# Mutating a minibinder against SecB

The starting design was an 81-residue minibinder that laid a β-sheet and a short helix against SecB, a bacterial protein-export chaperone.

Target sequence: MKIQLKGWRVKDLVLTSKQENSFSESNDNKFQLSFGHALDPDNPQEFIIGFKIELNEAMFSIALEMAFVFETDSKIDENFKDSSFLKINAPAIAFPYIRAYISNLTLQSGYDSIILPSINFVSLNEKNK

Starting binder: MRVFAFPLPDGSVLLWFVVEEKPDGTARVIFVDPEGRAYVYPAPKSDLEYYDEVEPTDEVLATVQRYLGISEEEARRLLSQ

Structures and binding effects here are all model predictions, and experiments might show something different.

The binder's Phe6, Leu14, Trp16 and Phe31 covered a largely nonpolar patch around SecB's Ile3, Phe85, Ala92 and Ile93. At one edge, binder Glu35 paired with target Arg99. At the other, the binder's Asp47 and Tyr50 met the target's Ser84 and Phe80, respectively. This design was the first lead.

## p.Phe31Gly + p.Pro34Arg + p.Arg37Tyr

For this mutant, predicted binding was much lower, with no reliable pose. Phe31 had rested on SecB's Asn89 and Ala92, Pro34 had touched Ile93 and Pro96, and Arg37 had hydrogen-bonded to Ser118. Losing a ring and putting a charge against nonpolar surface could both be costly, but the effects were inseparable.

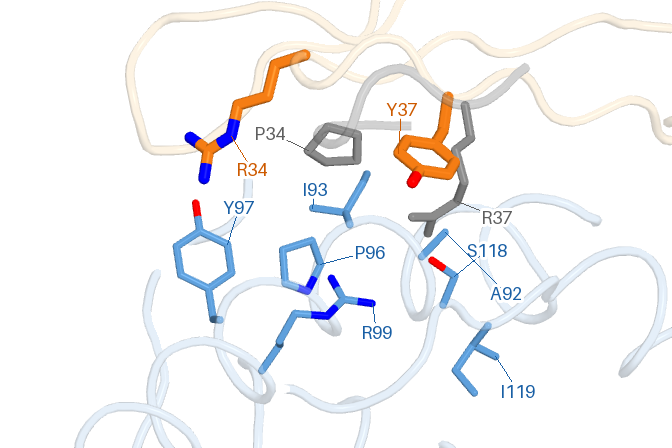
p.Pro34Arg and p.Arg37Tyr overlaid on the earlier pose near SecB's Pro96, Arg99 and Ser118, with old side chains gray, new ones orange and target residues blue. Throughout, dashed lines are the polar contacts of just the one model drawn; only those that persist from model to model count as bonds in the text.

## p.Glu35Asp

From what the model said, p.Glu35Asp likely enhanced binding greatly. The shorter acid gave up contact with SecB's Pro96, kept the salt bridge to Arg99 and added a hydrogen bond to Ser118, suggesting that its reach suited both partners. Binder Arg37 also no longer sat close to the like-charged Arg99. This mutant became the current lead.

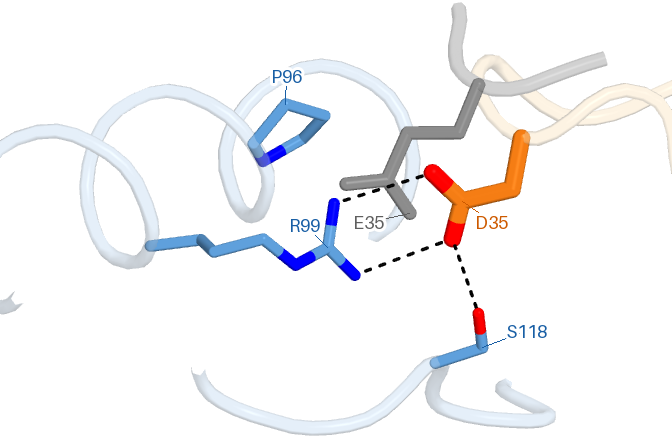
p.Glu35Asp beside SecB's Pro96, Arg99 and Ser118.

## p.Val13Ala + p.Phe31Gln + p.Arg37Glu

Should the binder carry these mutations, its affinity would be expected to fall sharply. No dependable pose emerged. Val13 had made no steady target contact, whereas Phe31 had covered SecB's Asn89 and Ala92, and Arg37 had leaned on Ser118. Polar glutamine may have replaced the ring poorly, though the charge reversal could also have mattered.

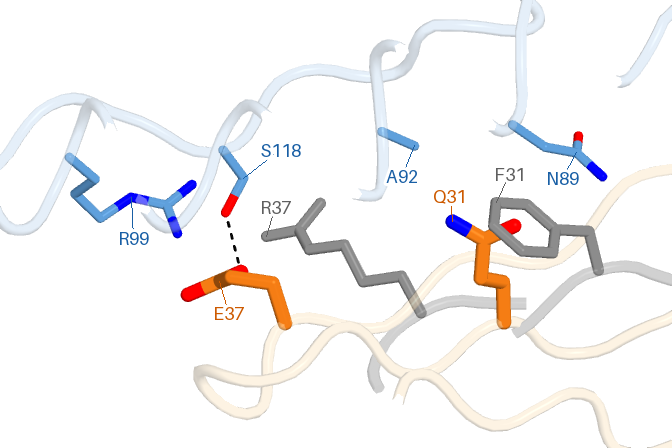
p.Phe31Gln and p.Arg37Glu with SecB's Asn89, Ala92, Arg99 and Ser118.

## p.Tyr39Phe

Benchmarked against the current lead, p.Tyr39Phe ranked lower for predicted binding. Both rings lay against SecB's Asn120 and Val122, and binder Arg37 gained a hydrogen bond to the backbone of target Ile119. These contacts did not explain the decline.

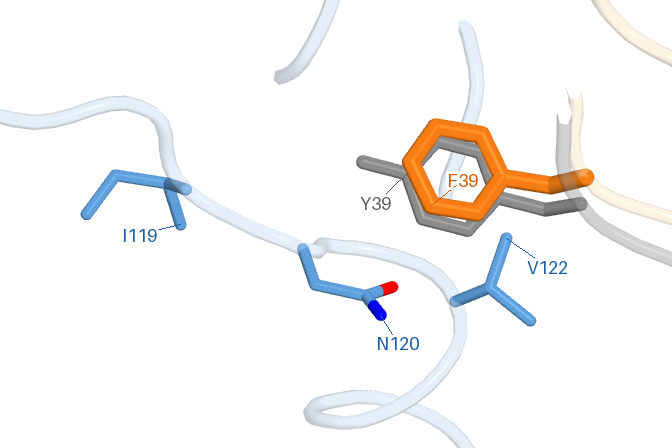
p.Tyr39Phe beside SecB's Ile119, Asn120 and Val122.

## p.Phe6Val + p.Leu14Met + p.Pro44Met

For this combination, modelled binding was far lower, and the placement became uncertain. Phe6 had spanned SecB's Ile3, Phe85 and Ile93, Leu14 had also touched Ile93, and Pro44 had only grazed Ser84. Valine was plausibly too small to fill the ring's space, although either methionine might have contributed.

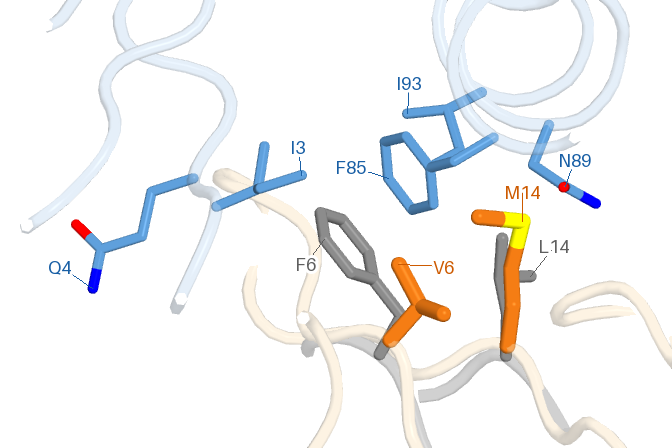
p.Phe6Val and p.Leu14Met overlaid on the earlier pose near SecB's Ile3, Phe85 and Ile93.

## p.Leu15Tyr + p.Tyr51Phe + p.Gln65Met

According to the model, this trio likely enhanced binding. Binder position 51 stayed against SecB's Phe85 and traded its hydrogen bond to Asn89 for packing, so that hydroxyl appeared dispensable. Positions 15 and 65 made no lasting target contact before or after, but indirect effects remained possible. All three mutations entered the current lead.

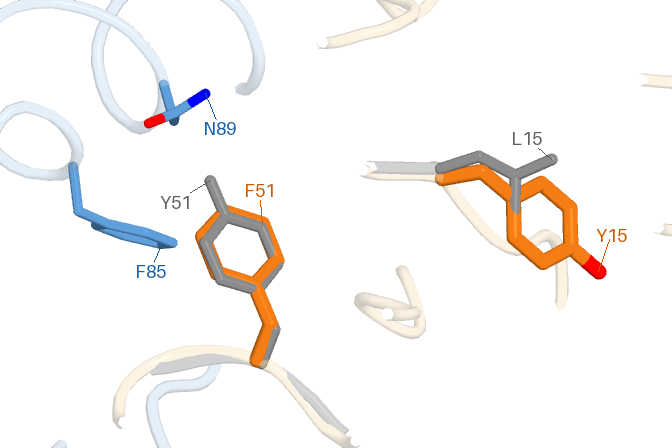
p.Tyr51Phe and p.Leu15Tyr, shown with SecB's Phe85 and Asn89.

## p.Tyr41Phe

With p.Tyr41Phe, the binder's affinity was predicted to fall steeply. The ring still touched SecB's Ile88 and Val122, but its hydrogen bond to Asn89 vanished. Binder Asp47 also lost its packing on target Ser84 and its bond to the Phe85 backbone. With Tyr51 already replaced, this hydroxyl may have been an important remaining partner for Asn89.

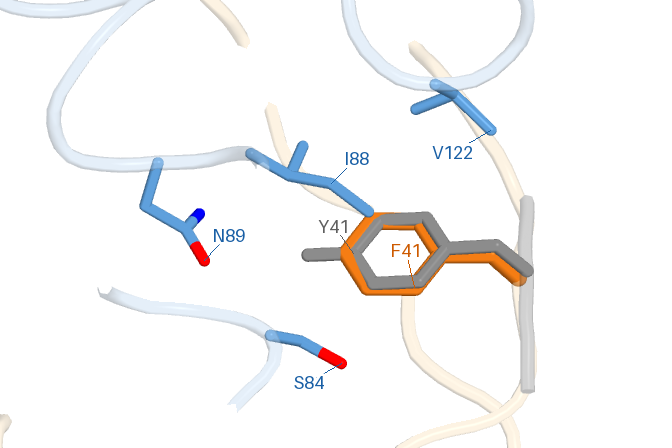
p.Tyr41Phe among SecB's Ser84, Ile88, Asn89 and Val122.

## p.Arg37Gly + p.Tyr39Phe + p.Thr57Ser

Set against the current lead, this mutant ranked far lower for predicted binding. Gly37 merely brushed SecB's Ser118, where arginine had packed and hydrogen-bonded. Phe39 exchanged target Val122 for Ile119, while position 57 stayed out of contact. New contacts from binder Trp16 and Asp33 apparently did not offset losses at Leu8, Phe31 and Pro34. Glycine may have loosened the strand, but it was not tested alone.

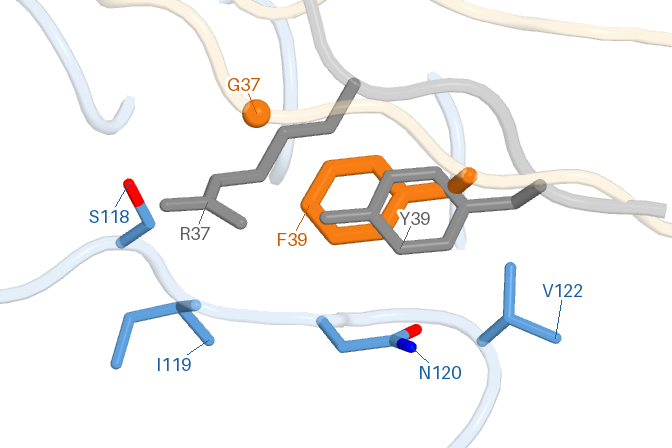
p.Arg37Gly and p.Tyr39Phe near SecB's Ser118, Ile119, Asn120 and Val122.

## p.Tyr39Phe + p.Lys45Leu + p.Leu48Glu

For this set, computed binding was higher. Phe39 kept the contacts with SecB's Asn120 and Val122, and binder Arg37 again reached the Ile119 backbone. Positions 45 and 48, in the binder's short helix, had no steady target contact in either form. Since p.Tyr39Phe alone had lowered predicted binding in an earlier lead, the helix mutations may have helped indirectly. All three were carried forward.

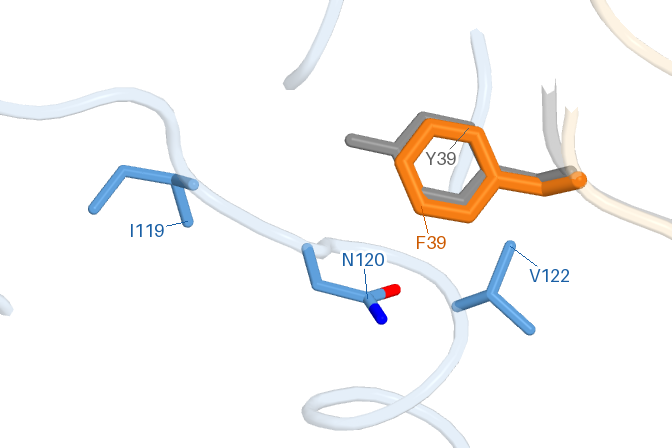
p.Tyr39Phe with SecB's Ile119, Asn120 and Val122.

## p.Pro34Arg

The model indicated that p.Pro34Arg likely diminished binding severely. Proline had nestled against SecB's Ala92 and Pro96, but arginine kept only Pro96, and the binder shifted. Its Leu8 lost target Ile93, Phe31 lost Asn89, and Asp35 lost its bond to Ser118. A compact, rigid residue seemed to suit this loop better than a long, charged one.

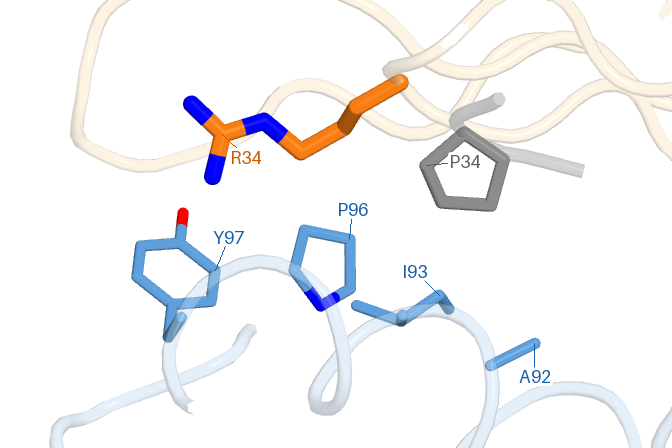
p.Pro34Arg beside SecB's Ala92, Ile93 and Pro96.

## p.Pro9Trp

Should the binder carry p.Pro9Trp, its predicted affinity would drop markedly. Proline had sat against SecB's Leu5, whereas the mutant found no convincing pose. Tryptophan may have been too bulky, or the loop may have needed proline's rigidity.

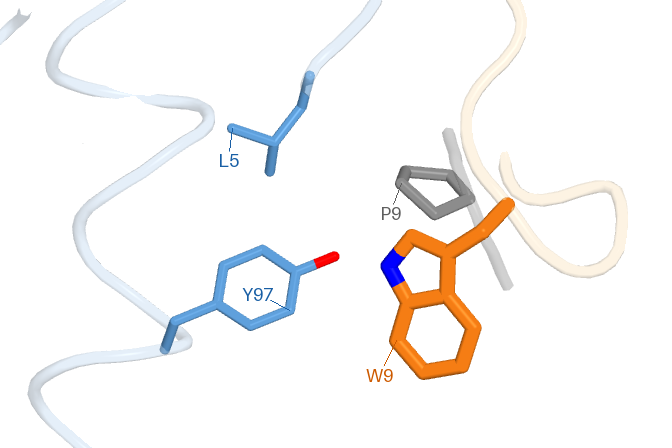
p.Pro9Trp overlaid on the earlier pose near SecB's Leu5 and Tyr97.

## p.Tyr41His + p.Asp47Thr + p.Phe51Asn

Compared with the current lead, this mutant ranked much lower for predicted binding and lacked a trustworthy pose. Tyr41 had bonded to SecB's Asn89, Asp47 to the backbone of Ser84 and Phe85, and Phe51 had covered Phe85 and Asn89. Together, the replacements probably removed too much packing and hydrogen bonding along one target helix.

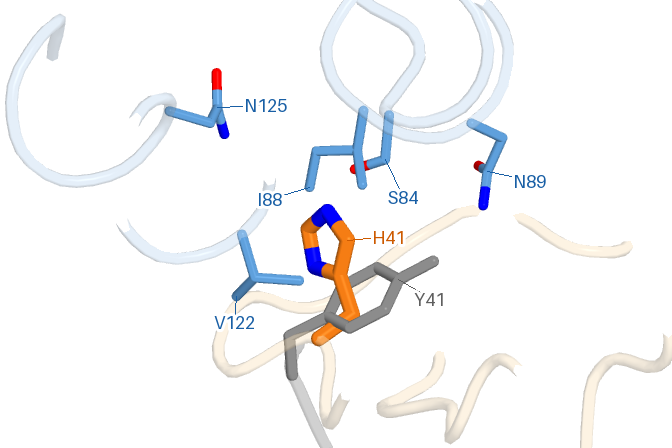
p.Tyr41His overlaid on the earlier pose near SecB's Ile88, Asn89 and Val122.

## p.Phe6Thr

For p.Phe6Thr, predicted binding was far lower, and the model could not place the binder with confidence. Small, polar threonine presumably could not bridge SecB's Ile3, Phe85 and Ile93 as the ring had, echoing the mutant that contained valine here.

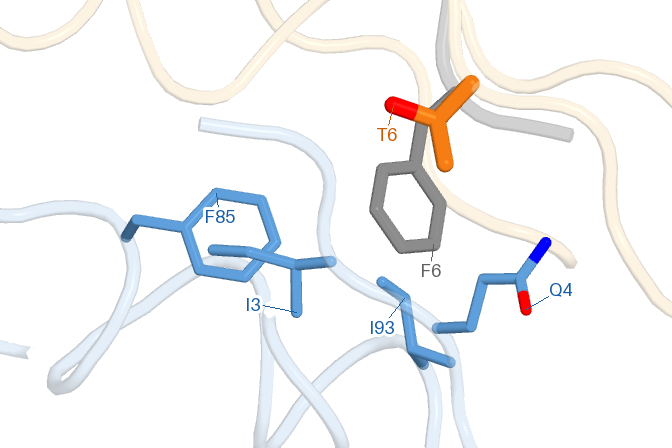
p.Phe6Thr with SecB's Ile3, Phe85 and Ile93.

## p.Asp47Tyr

Going by the model, p.Asp47Tyr likely weakened binding greatly, leaving no settled pose. Aspartate had tucked against SecB's Ser83 and Ser84 and hydrogen-bonded to the backbone of Ser84 and Phe85. A small carboxylate suits the exposed amides at the start of a helix, an arrangement tyrosine probably could not reproduce.

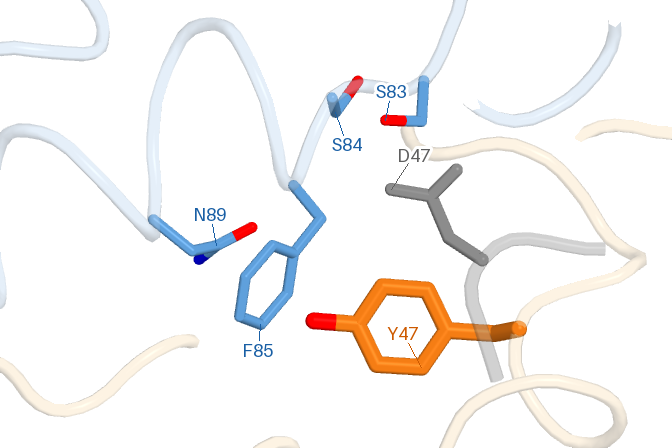
p.Asp47Tyr overlaid on the earlier pose near SecB's Ser83, Ser84 and Phe85.

## p.Phe6Tyr + p.Phe31Trp + p.Pro34Asn

With these mutations, affinity was expected to fall substantially. Tyr6 retained the old packing and added hydrogen bonds to the backbone of SecB's Ile3 and Leu5. However, Trp31 exchanged target Ala92 for Ile93, Asn34 also lost Ala92, and the pose moved. Extra hydrogen bonds apparently could not compensate for the altered fit, though no single mutation could be blamed.

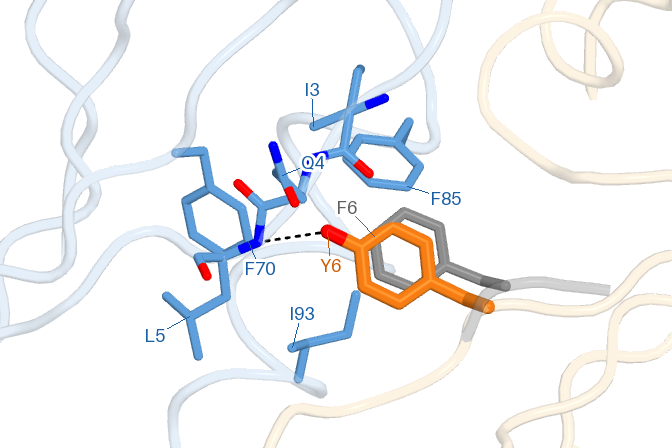
p.Phe6Tyr among SecB's Ile3, Leu5, Phe85 and Ile93.

## p.Phe39Tyr

Benchmarked against the current lead, p.Phe39Tyr ranked about equally for predicted binding, so the lead kept phenylalanine. Either ring rested on SecB's Asn120 and Val122, while binder Arg37 switched its hydrogen bond from the Ile119 backbone to Ser118. The hydroxyl's value seemed to depend on the surrounding sequence, and Phe39 was unlikely to explain the earlier gain.

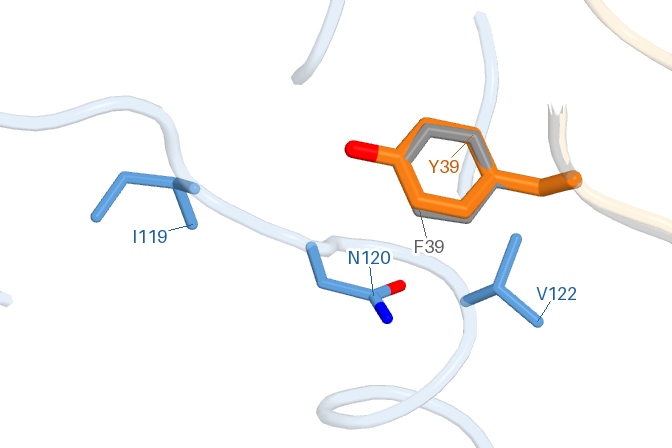
p.Phe39Tyr beside SecB's Ile119, Asn120 and Val122.

## What SecB wants from a binder

The best design carried p.Leu15Tyr + p.Glu35Asp + p.Tyr39Phe + p.Lys45Leu + p.Leu48Glu + p.Tyr51Phe + p.Gln65Met. Its interface was confidently modelled, and its predicted binding was far better than the starting design's.

Final binder: MRVFAFPLPDGSVLYWFVVEEKPDGTARVIFVDPDGRAFVYPAPLSDEEYFDEVEPTDEVLATVMRYLGISEEEARRLLSQ

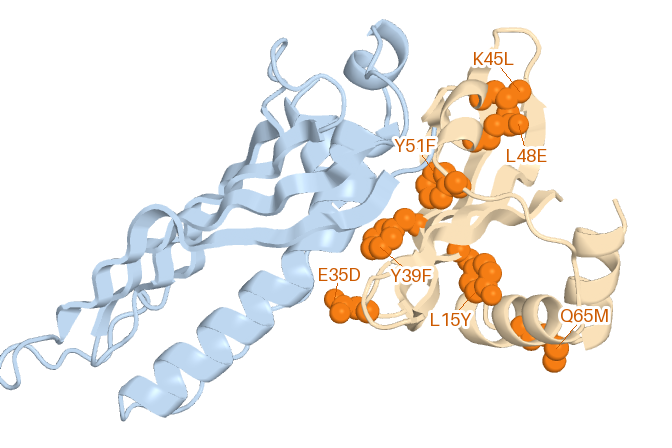
The final complex, with SecB pale blue, the binder pale orange and side chains that differ from the start as orange spheres.

The predictions favored nonpolar cover for SecB's Ile3, Phe85 and Ile93, centered on binder Phe6, with compact prolines at 9 and 34 against target Leu5 and Pro96. They also favored precisely placed polar groups: binder Asp35 for target Arg99 and Ser118, the Tyr41 hydroxyl for Asn89, and Asp47 for the backbone of Ser84 and Phe85.

Binder positions 39 and 51 accommodated phenylalanine or tyrosine. Phe31 and Arg37 looked worth keeping, although they were only changed in combinations. The changes to avoid, by these predictions, were shrinking Phe6, removing the Tyr41 hydroxyl and putting bulky side chains at 9, 34 or 47.